# Substitutions in an antibody against an Amycolatopsis cupin domain-containing protein

Target sequence: MSLVTLSEAPAIDNNNGFVFRPLAVPSRGSTELAIWQLEVAPGAKSERHTVSKEEVFLLRAGSISIEVGDEAHSPAVGDAVILPPETPLLLSNPGDEPAVLTVCTSRGIEGKLNGMVIAPPWAQ

Starting Fv, numbered sequentially along each chain (H: marks heavy, L: marks light, and target residues have no prefix): VH: EVKLEESGAELVRPGASVTLSCAASGYSITKHQMHWVKQPPVGGLEWIGTLNAGFGKKAYNQNFKGRATLTADKSSSTAYMELRSLTSEDSAVYYCTRGYGESAFSPFPHPMAYWGQGTSVTVSS VL: DIQMTQSPSSLSASLGGKVTITCQSSQDIFFLLGWYQHKPGKGPRLLIHYTSKLLPDIPSRFSGSGSGRDYSFSISNLEPEDTATYYCLQGGNGHGTFGAGTKLELK

Folding the sequences together gives this model.
């Protein structure tokens, strides 16, 4: 099936202000890519971590701070931020409204935090 | 060394409330989520709820929603569970337990690697 | 909430043998499942997280697998200390649900 719907995508909630909705991922029919929606609650902040493959963050609504290595970015709605492989990433929403992003990467991406390797559930 | 030290045994009457404590050491209580788990004398383990003390978000098992309240005191590094309107079915051992990962950001907040020794609660008429 | 159906409720097995325990969820839980050992007089012990990843110090004779709604846990080369109750726990969607447990006895 070529159409995947966001309305049928289950939510993965980390209880820390991040909600992931798998969209075009292998379990839903993709073969090369993994694409999900990410909602970031006001005041939420991620741990600084790396990923094994390139990620692209496309801001769809709200505001977000995205740190790529030592550089902090505040994209406008419609902008994209490119995260190279093995580059430190930190996401935070300092604003008062939810931020909504589309995140795109290649199949098989893994995250790494303090030596622990994680295959993100939302990319499977 | 991560340690979770729970409060002592409780003997309470039906209809009363109890507050159990869980003193955490060896890590910052705001950097990991804390879970509470019930072990009844007969039957299996039951998750009660989870508190993210850093972000302030809580999640509760529907069976305990409205009767259980999870809180934490950052200055004393202590988590609390209040359980209200007790019945004999609440007689159990209650554990506090911390997630496995290095932070609350982990997609695995429920892998429960660190456990308190358990607090026995007996509800008797 | 997500329901977990754990099977069987009890097992009896011989030393050196192999057992398999299953858990089925009411919806996709995206590998967010762990396996726990619980012995009388002790607190539960996490053996496996994220479906198949062994905790440090857990022998490789313990294993886990699965995807979607269907998950399995196996113990090979059974030893006397494996007598315990085993539970799965799902952590999808921010909530937790234990399976009903499986009592394992060695005979």
């Amino acid at each position: 099936m070529s159409l995947v719907t966001l309305s049928e995508a289950p939510a993965i909630d980390n209880n820390n202000g991040f909600v992931f909705r798998p969209l075009a991922v292998p379990s839903r029919g993709s073969t090369e890519l993994a694409i999900w929606q990410l909602e970031v609650a006001p005041g939420a902040k991620s741990e600084r971590h790396t990923v094994s493959k390139e990620e692209v963050f496309l801001l769809r609504a709200g505001s977000i701070s995205i740190e790529v290595g030592d550089e902090a970015h505040s994209p406008a709605v419609g902008d994209a931020v490119i995260l190279p492989p093995e580059t430190p990433l930190l996401l935070s929403n300092p604003g008062d409204e939810p931020a909504v992003l589309t995140v795109c990467t290649s199949r098989g991406i893994e995250g790494k935090l303090n030596g622990m390797v994680i295959a993100p559930p939302w990319a499977q | 060394e991560v340690k979770l030290e729970e409060s002592g045994a409780e003997l309470v009457r039906p209809g009363a409330s109890v507050t159990l404590s869980c003193a955490a050491s060896g890590y910052s209580i705001t950097k990991h989520q804390m879970h509470w788990v019930k072990q009844p004398p007969v039957g299996g383990l039951e998750w009660i709820g989870t508190l993210n003390a850093g972000f302030g978000k809580k999640a509760y098992n529907q069976n305990f929603k409205g009767r259980a309240t999870l809180t934490a005191d950052k200055s004393s590094s202590t988590a609390y569970m209040e359980l209200r309107s007790l019945t004999s079915e609440d007689s159990a051992v209650y554990y506090c337990t911390r997630g496995y990962g290095e932070s609350a950001f982990s997609p695995f907040p429920h892998p429960m690697a660190y456990w308190g020794q358990g607090t026995s609660v007996t509800v008797s008429s | 909430d997500i329901q977990m159906t754990q099977s069987p409720s009890s097992l009896s097995a011989s030393l050196g043998g192999k057992v398999t325990i299953t858990c089925q969820s009411s919806q996709d839980i995206f590998f967010l499942l762990g396996w726990y050992q619980h012995k009388p007089g002790k607190g539960p012990r996490l053996l496996i997280h994220y479906t198949s990843k062994l905790l440090p110090d857990i022998p490789s004779r313990f294993s886990g697998s699965g995807s979607g709604r269907d998950y399995s846990f196996s113990i090979s080369n059974l030893e006397p200390e494996d007598t315990a109750t085993y539970y799965c726990l799902q952590g999808g969607n921010g909530h937790g649900t234990f399976g009903a447990g499986t009592k394992l006895e060695l005979k």

All structures and binding effects here are computed predictions, not experimental measurements.

## L:lysine 53 to tyrosine

The first candidate puts tyrosine in place of L:Lys53, a CDR-L2 residue that hydrogen bonds to the backbone of Val117. The binder with this substitution is a stronger predicted hit and becomes the running best. L:Tyr53 only grazes Val117, Ile118 and Ala119. An aromatic ring may suit this nonpolar stretch better than a charge, though such light contacts do not explain the gain.

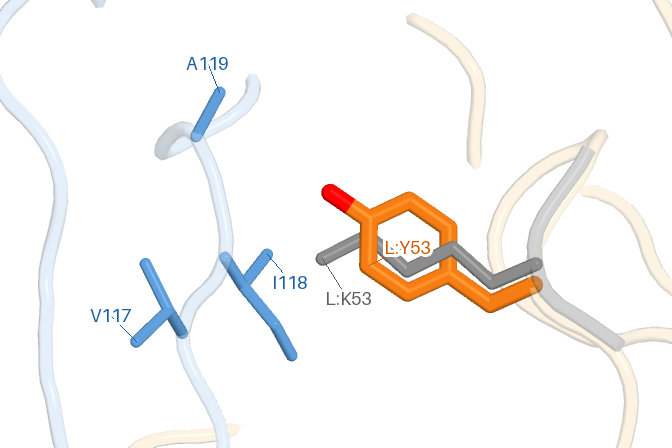
L:lysine 53 to tyrosine beside Val117, Ile118 and Ala119, with the old side chain gray, the new one orange and the target blue. Each close-up shows one of several predicted models, with close polar atoms joined by dashes; the text goes by what most predictions agree on, which may be fewer bonds.

## H:asparagine 52 to serine and H:tyrosine 100 to arginine

H:Asn52 in CDR-H2 hydrogen bonds to Asn16 and the Asn15 backbone, while H:Tyr100 in CDR-H3 rests against Met116. With serine and arginine in their places, the computed outcome is a binder likely looser than the running best. H:Ser52 makes neither bond, perhaps because it is too short, and H:Arg100 lies against Asn14 instead. Either change could be responsible.

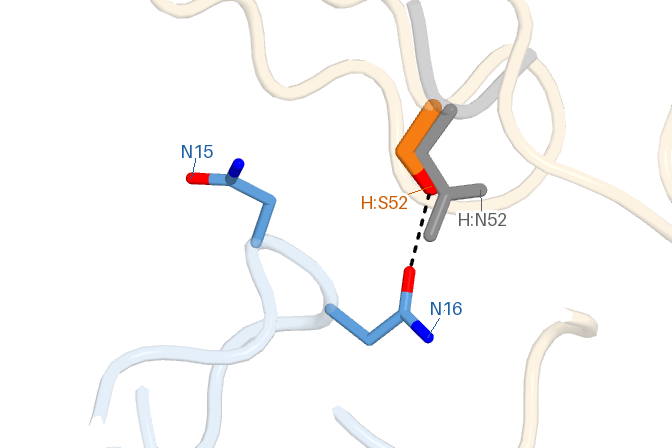
H:asparagine 52 to serine near Asn15 and Asn16.

## H:serine 103 to lysine and L:tyrosine 53 to phenylalanine

H:Ser103 in CDR-H3 brushes Glu47, and L:Tyr53 grazes Val117 through Ala119. Carrying lysine and phenylalanine there, the binder is predicted to bind worse than the running best. H:Lys103 meets Ser46 and Glu47 and bonds to Asn16 through its backbone, but forms no salt bridge. L:Phe53 has no lasting contact, suggesting that the missing hydroxyl helps hold the ring in place.

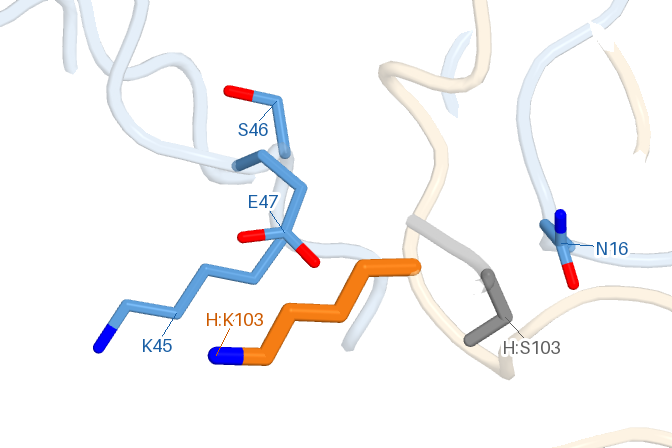
H:serine 103 to lysine near Asn16, Ser46 and Glu47, with the old binder overlaid on the new pose.

## H:lysine 57 to leucine and L:glutamine 27 to valine

H:Lys57 in CDR-H2 forms a salt bridge with Asp13 and leans on Asn15, whereas L:Gln27 in CDR-L1 scarcely reaches Pro10. Once leucine and valine are introduced, the predicted interaction weakens sharply. H:Leu57 contacts Asn16, and L:Val27 is clear of the target. The lost charge pair is the likelier cause, although it is not tested alone.

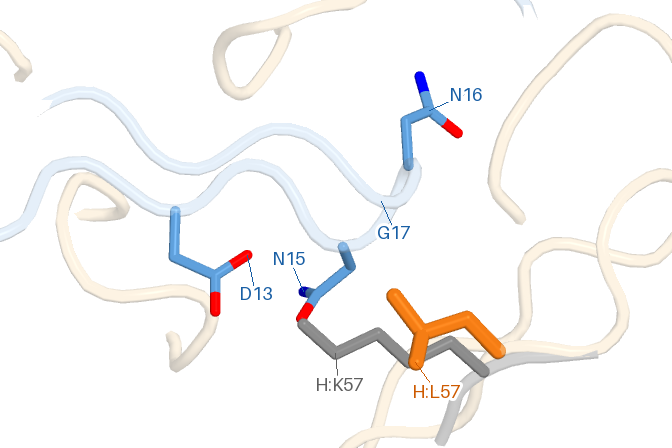
H:lysine 57 to leucine near Asp13, Asn15 and Asn16.

## L:asparagine 93 to tyrosine

L:Asn93 in CDR-L3 lightly touches Ala11 and Asp13. The binder with tyrosine here is a weaker predicted hit than the running best. The ring only skims Asp13 and Asn14. CDR-H3 gains contacts, but the L:Gly92 backbone bond to Asp13 and the H:Asn52 bond to Asn16 disappear. The added bulk probably disturbs the fit against this polar loop.

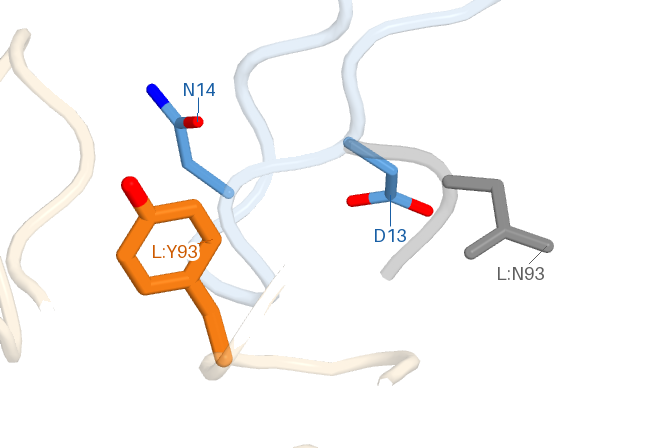
L:asparagine 93 to tyrosine near Asp13 and Asn14, with the old binder overlaid on the new pose.

## L:phenylalanine 30 to tyrosine and L:glycine 92 to phenylalanine

L:Phe30 in CDR-L1 contacts Pro10, Ile12, Pro22 and Pro121, and L:Gly92 in CDR-L3 shares a backbone hydrogen bond with Asp13. With tyrosine and phenylalanine in their places, the computed outcome is a likely tighter binder, and this candidate becomes the running best.

The pose shifts. L:Phe92 covers Ile12 and Pro121, while L:Tyr30 settles against Pro121 and Gln124. L:Tyr53 now rests on Met116, which H:Tyr100 leaves, and bonds to the Val117 backbone. Adding a ring against nonpolar surface plausibly helps, but the two substitutions share the credit.

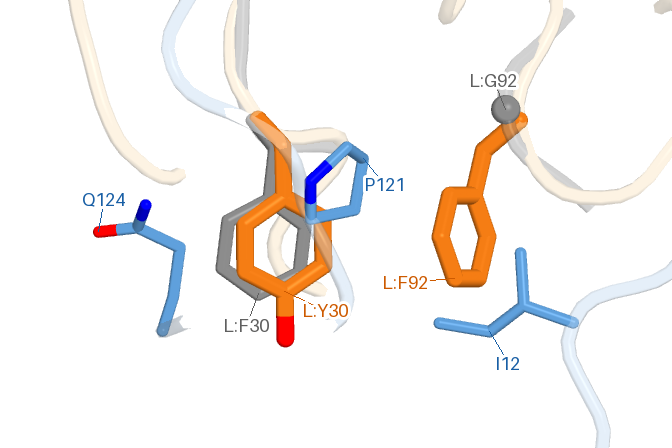
L:phenylalanine 30 to tyrosine and L:glycine 92 to phenylalanine near Ile12, Pro121 and Gln124, with the old binder overlaid on the new pose.

## H:proline 107 to valine and L:tyrosine 50 to glutamate

H:Pro107 in CDR-H3 nestles against Ile118 and Pro121. L:Tyr50 in CDR-L2 also meets Ile118 and bonds to the Ala119 backbone. Carrying valine and glutamate there, the binder is predicted to bind far worse than the running best. H:Val107 makes only glancing contacts, while L:Glu50 keeps the bond and the Ile118 contact. Losing proline's rigidity or placing a charge beside nonpolar residues could each be costly.

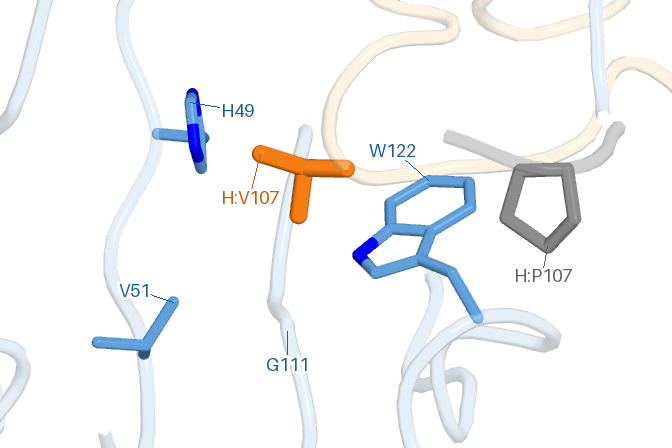
H:proline 107 to valine near His49 and Trp122, with the old binder overlaid on the new pose.

## H:glutamine 33 to proline and H:lysine 57 to asparagine

H:Gln33 in CDR-H1 bonds to the Asn14 backbone and lies against Asn15, which is also the partner of H:Lys57 in the current pose. Once proline and asparagine are introduced, the predicted interaction weakens greatly. H:Asn57 keeps its contact, but H:Pro33 hardly reaches Asn15 and cannot donate a hydrogen bond. That loss may matter, as may removing a positive charge near Asp13.

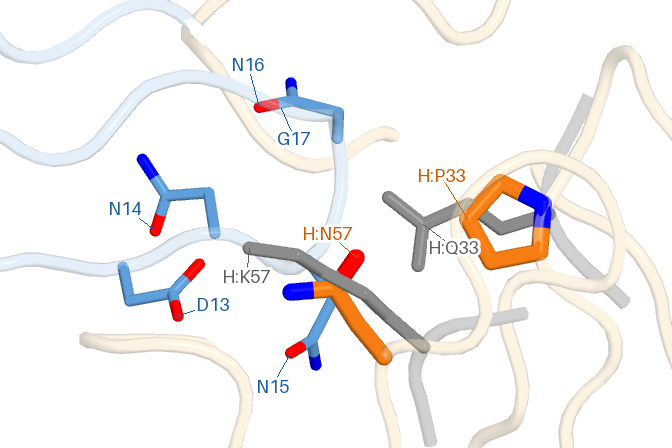
H:glutamine 33 to proline and H:lysine 57 to asparagine beside Asp13 through Gly17.

## H:serine 106 to aspartate and L:glycine 94 to glutamate

H:Ser106 in CDR-H3 brushes Asn14 and Leu113, and L:Gly94 in CDR-L3 bonds to Asn14 through its backbone. The binder with aspartate and glutamate here is a much weaker predicted hit than the running best. H:Asp106 just reaches Asn14, while L:Glu94 loses the bond and presses against Asp13 in a shifted pose. Crowding and repulsion between like charges probably contribute.

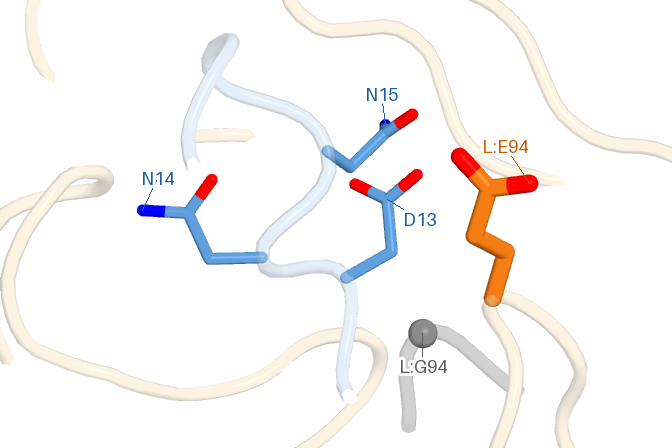
L:glycine 94 to glutamate near Asp13, Asn14 and Asn15.

## H:glutamate 102 to tryptophan and H:proline 107 to isoleucine

In CDR-H3, H:Glu102 grazes Asn16 and H:Pro107 sits against Ile118 and Pro121. With tryptophan and isoleucine in their places, the computed outcome is a binder likely far looser than the running best. H:Trp102 spreads over Glu47, His49, Leu113 and Met116, but the pose shifts, H:Ile107 makes little contact and H:Phe108 leaves Ile118. As with valine at H:107, the loop may suffer from losing its proline, though tryptophan could also displace it.

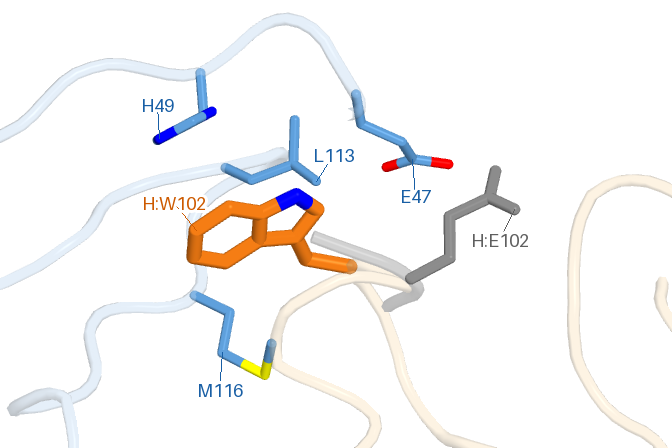
H:glutamate 102 to tryptophan near Glu47, His49, Leu113 and Met116, with the old binder overlaid on the new pose.

## L:phenylalanine 92 to tyrosine and L:asparagine 93 to leucine

L:Phe92 covers Ile12 and Pro121, and L:Asn93 now bonds to the Asp13 backbone. Carrying tyrosine and leucine there, the binder is predicted to bind worse than the running best. L:Tyr92 retains only Pro121, while L:Leu93 takes up Ile12 and gives up the bond. Together with the earlier tyrosine at L:93, this suggests that the position prefers a small polar side chain.

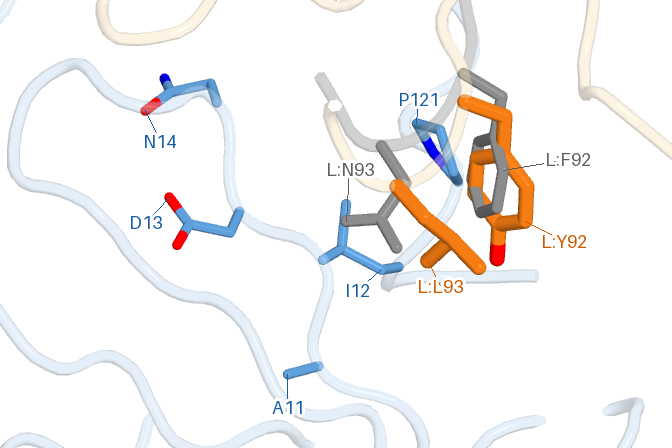
L:phenylalanine 92 to tyrosine and L:asparagine 93 to leucine near Ile12, Asp13 and Pro121.

## L:tyrosine 30 to phenylalanine and L:glycine 94 to leucine

L:Tyr30 lies against Pro121 and Gln124, and the L:Gly94 backbone bonds to Asn14. Once phenylalanine and leucine are introduced, the predicted interaction weakens markedly. L:Phe30 moves to Pro10, and L:Leu94 meets Asp13 and Asn15 without the bond. Since glutamate also loses that bond, L:94 may have little room for a side chain, whatever its charge.

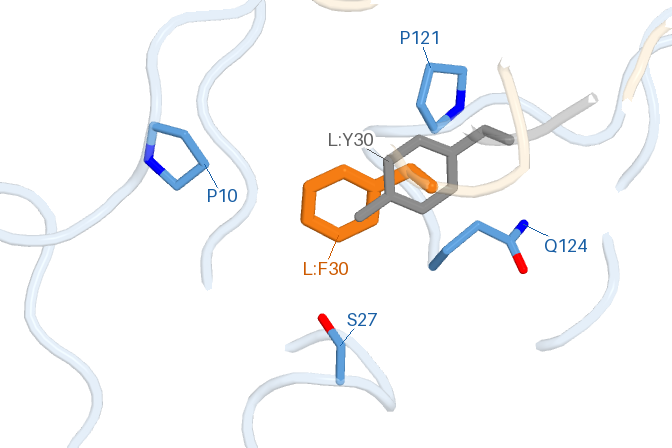
L:tyrosine 30 to phenylalanine near Pro10, Pro121 and Gln124.

## L:tyrosine 30 to phenylalanine and L:tyrosine 50 to phenylalanine

This candidate removes the hydroxyls from L:Tyr30, beside Pro121 and Gln124, and from L:Tyr50, which touches Ile118 and bonds to the Ala119 backbone. The resulting binder is a far weaker predicted hit than the running best. The pose shifts and L:Phe30 again moves to Pro10. L:Phe50 contacts Ile118 and Pro121 but makes no bond, and L:Tyr53 loses its hold on Met116 and Val117. One or both hydroxyls probably help position the light chain.

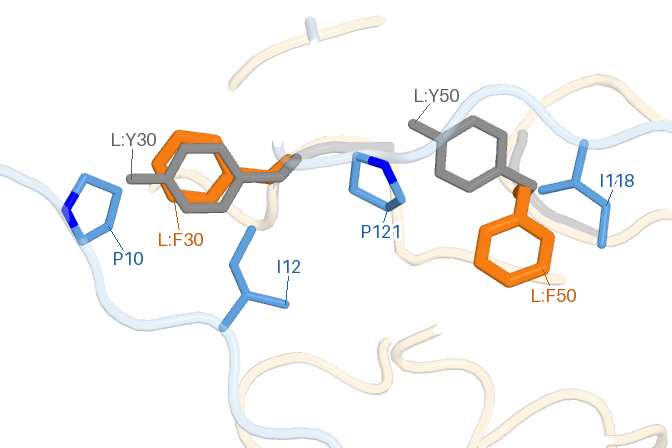
L:tyrosine 30 and L:tyrosine 50 to phenylalanine near Pro10, Ile118 and Pro121, with the old binder overlaid on the new pose.

## H:glycine 54 to tyrosine and H:phenylalanine 55 to leucine

In CDR-H2, H:Gly54 has no persistent target contact, while H:Phe55 touches Asn16, Gly43 and Ala44. With tyrosine and leucine in their places, the computed outcome is a likely tighter binder, which becomes the running best. H:Tyr54 skims Gly43, and H:Leu55 keeps only Asn16. New hydrogen bonds join H:Gln33 and the H:Lys58 backbone to Asn15, and H:Ser103 to Glu47. The benefit may therefore be indirect, with one or both substitutions letting the heavy chain settle closer.

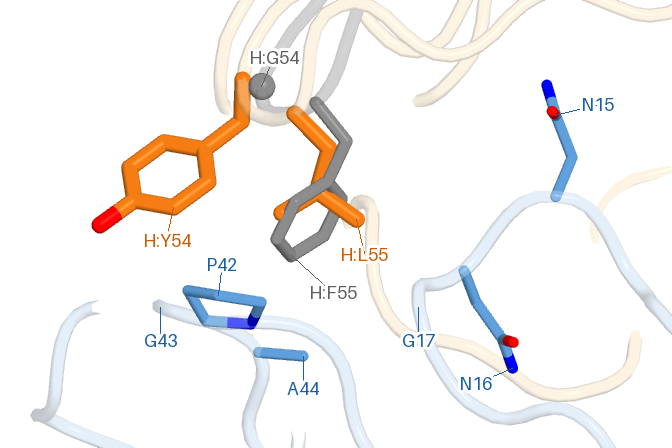
H:glycine 54 to tyrosine and H:phenylalanine 55 to leucine near Asn16, Gly43 and Ala44.

## What the predictions favor against this target

The best design carries L:Tyr30, L:Tyr53, L:Phe92, H:Tyr54 and H:Leu55. It has a confidently modelled interface and is predicted to bind far better than the starting antibody.

Final sequence: VH: EVKLEESGAELVRPGASVTLSCAASGYSITKHQMHWVKQPPVGGLEWIGTLNAYLGKKAYNQNFKGRATLTADKSSSTAYMELRSLTSEDSAVYYCTRGYGESAFSPFPHPMAYWGQGTSVTVSS VL: DIQMTQSPSSLSASLGGKVTITCQSSQDIYFLLGWYQHKPGKGPRLLIHYTSYLLPDIPSRFSGSGSGRDYSFSISNLEPEDTATYYCLQGFNGHGTFGAGTKLELK

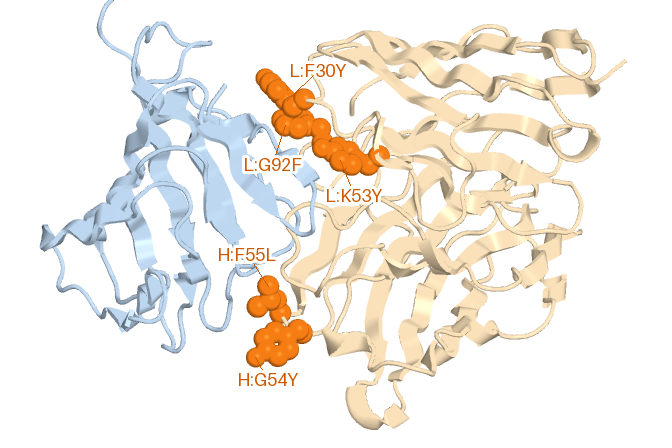
The final complex, with the target pale blue, the binder pale orange and the changed side chains as orange spheres.

Along the loop from Asp13 to Asn16, the predictions favor polar partners: amides at H:Gln33, H:Asn52 and L:Asn93, a positive charge at H:Lys57 opposite Asp13, and an unobstructed backbone at L:Gly94. Nearby, H:Leu55 rests on Asn16, and the small hydroxyl side chain of H:Ser103 bonds to Glu47.

On Ile12 and the stretch from Met116 to Gln124, they favor aromatic rings. L:Phe92 and H:Phe108 cover nonpolar surface, L:Tyr30 lies against Pro121 and Gln124, and L:Tyr50 and L:Tyr53 combine packing with bonds to the target backbone.

They disfavor acid facing Asp13, bulk at L:93 or L:94, replacing H:Pro107, and removing the hydroxyls of these light-chain tyrosines. Only the preferences for tyrosine over lysine at L:53 and asparagine over tyrosine at L:93 rest on single substitutions; the others are inferred from paired changes and modelled contacts.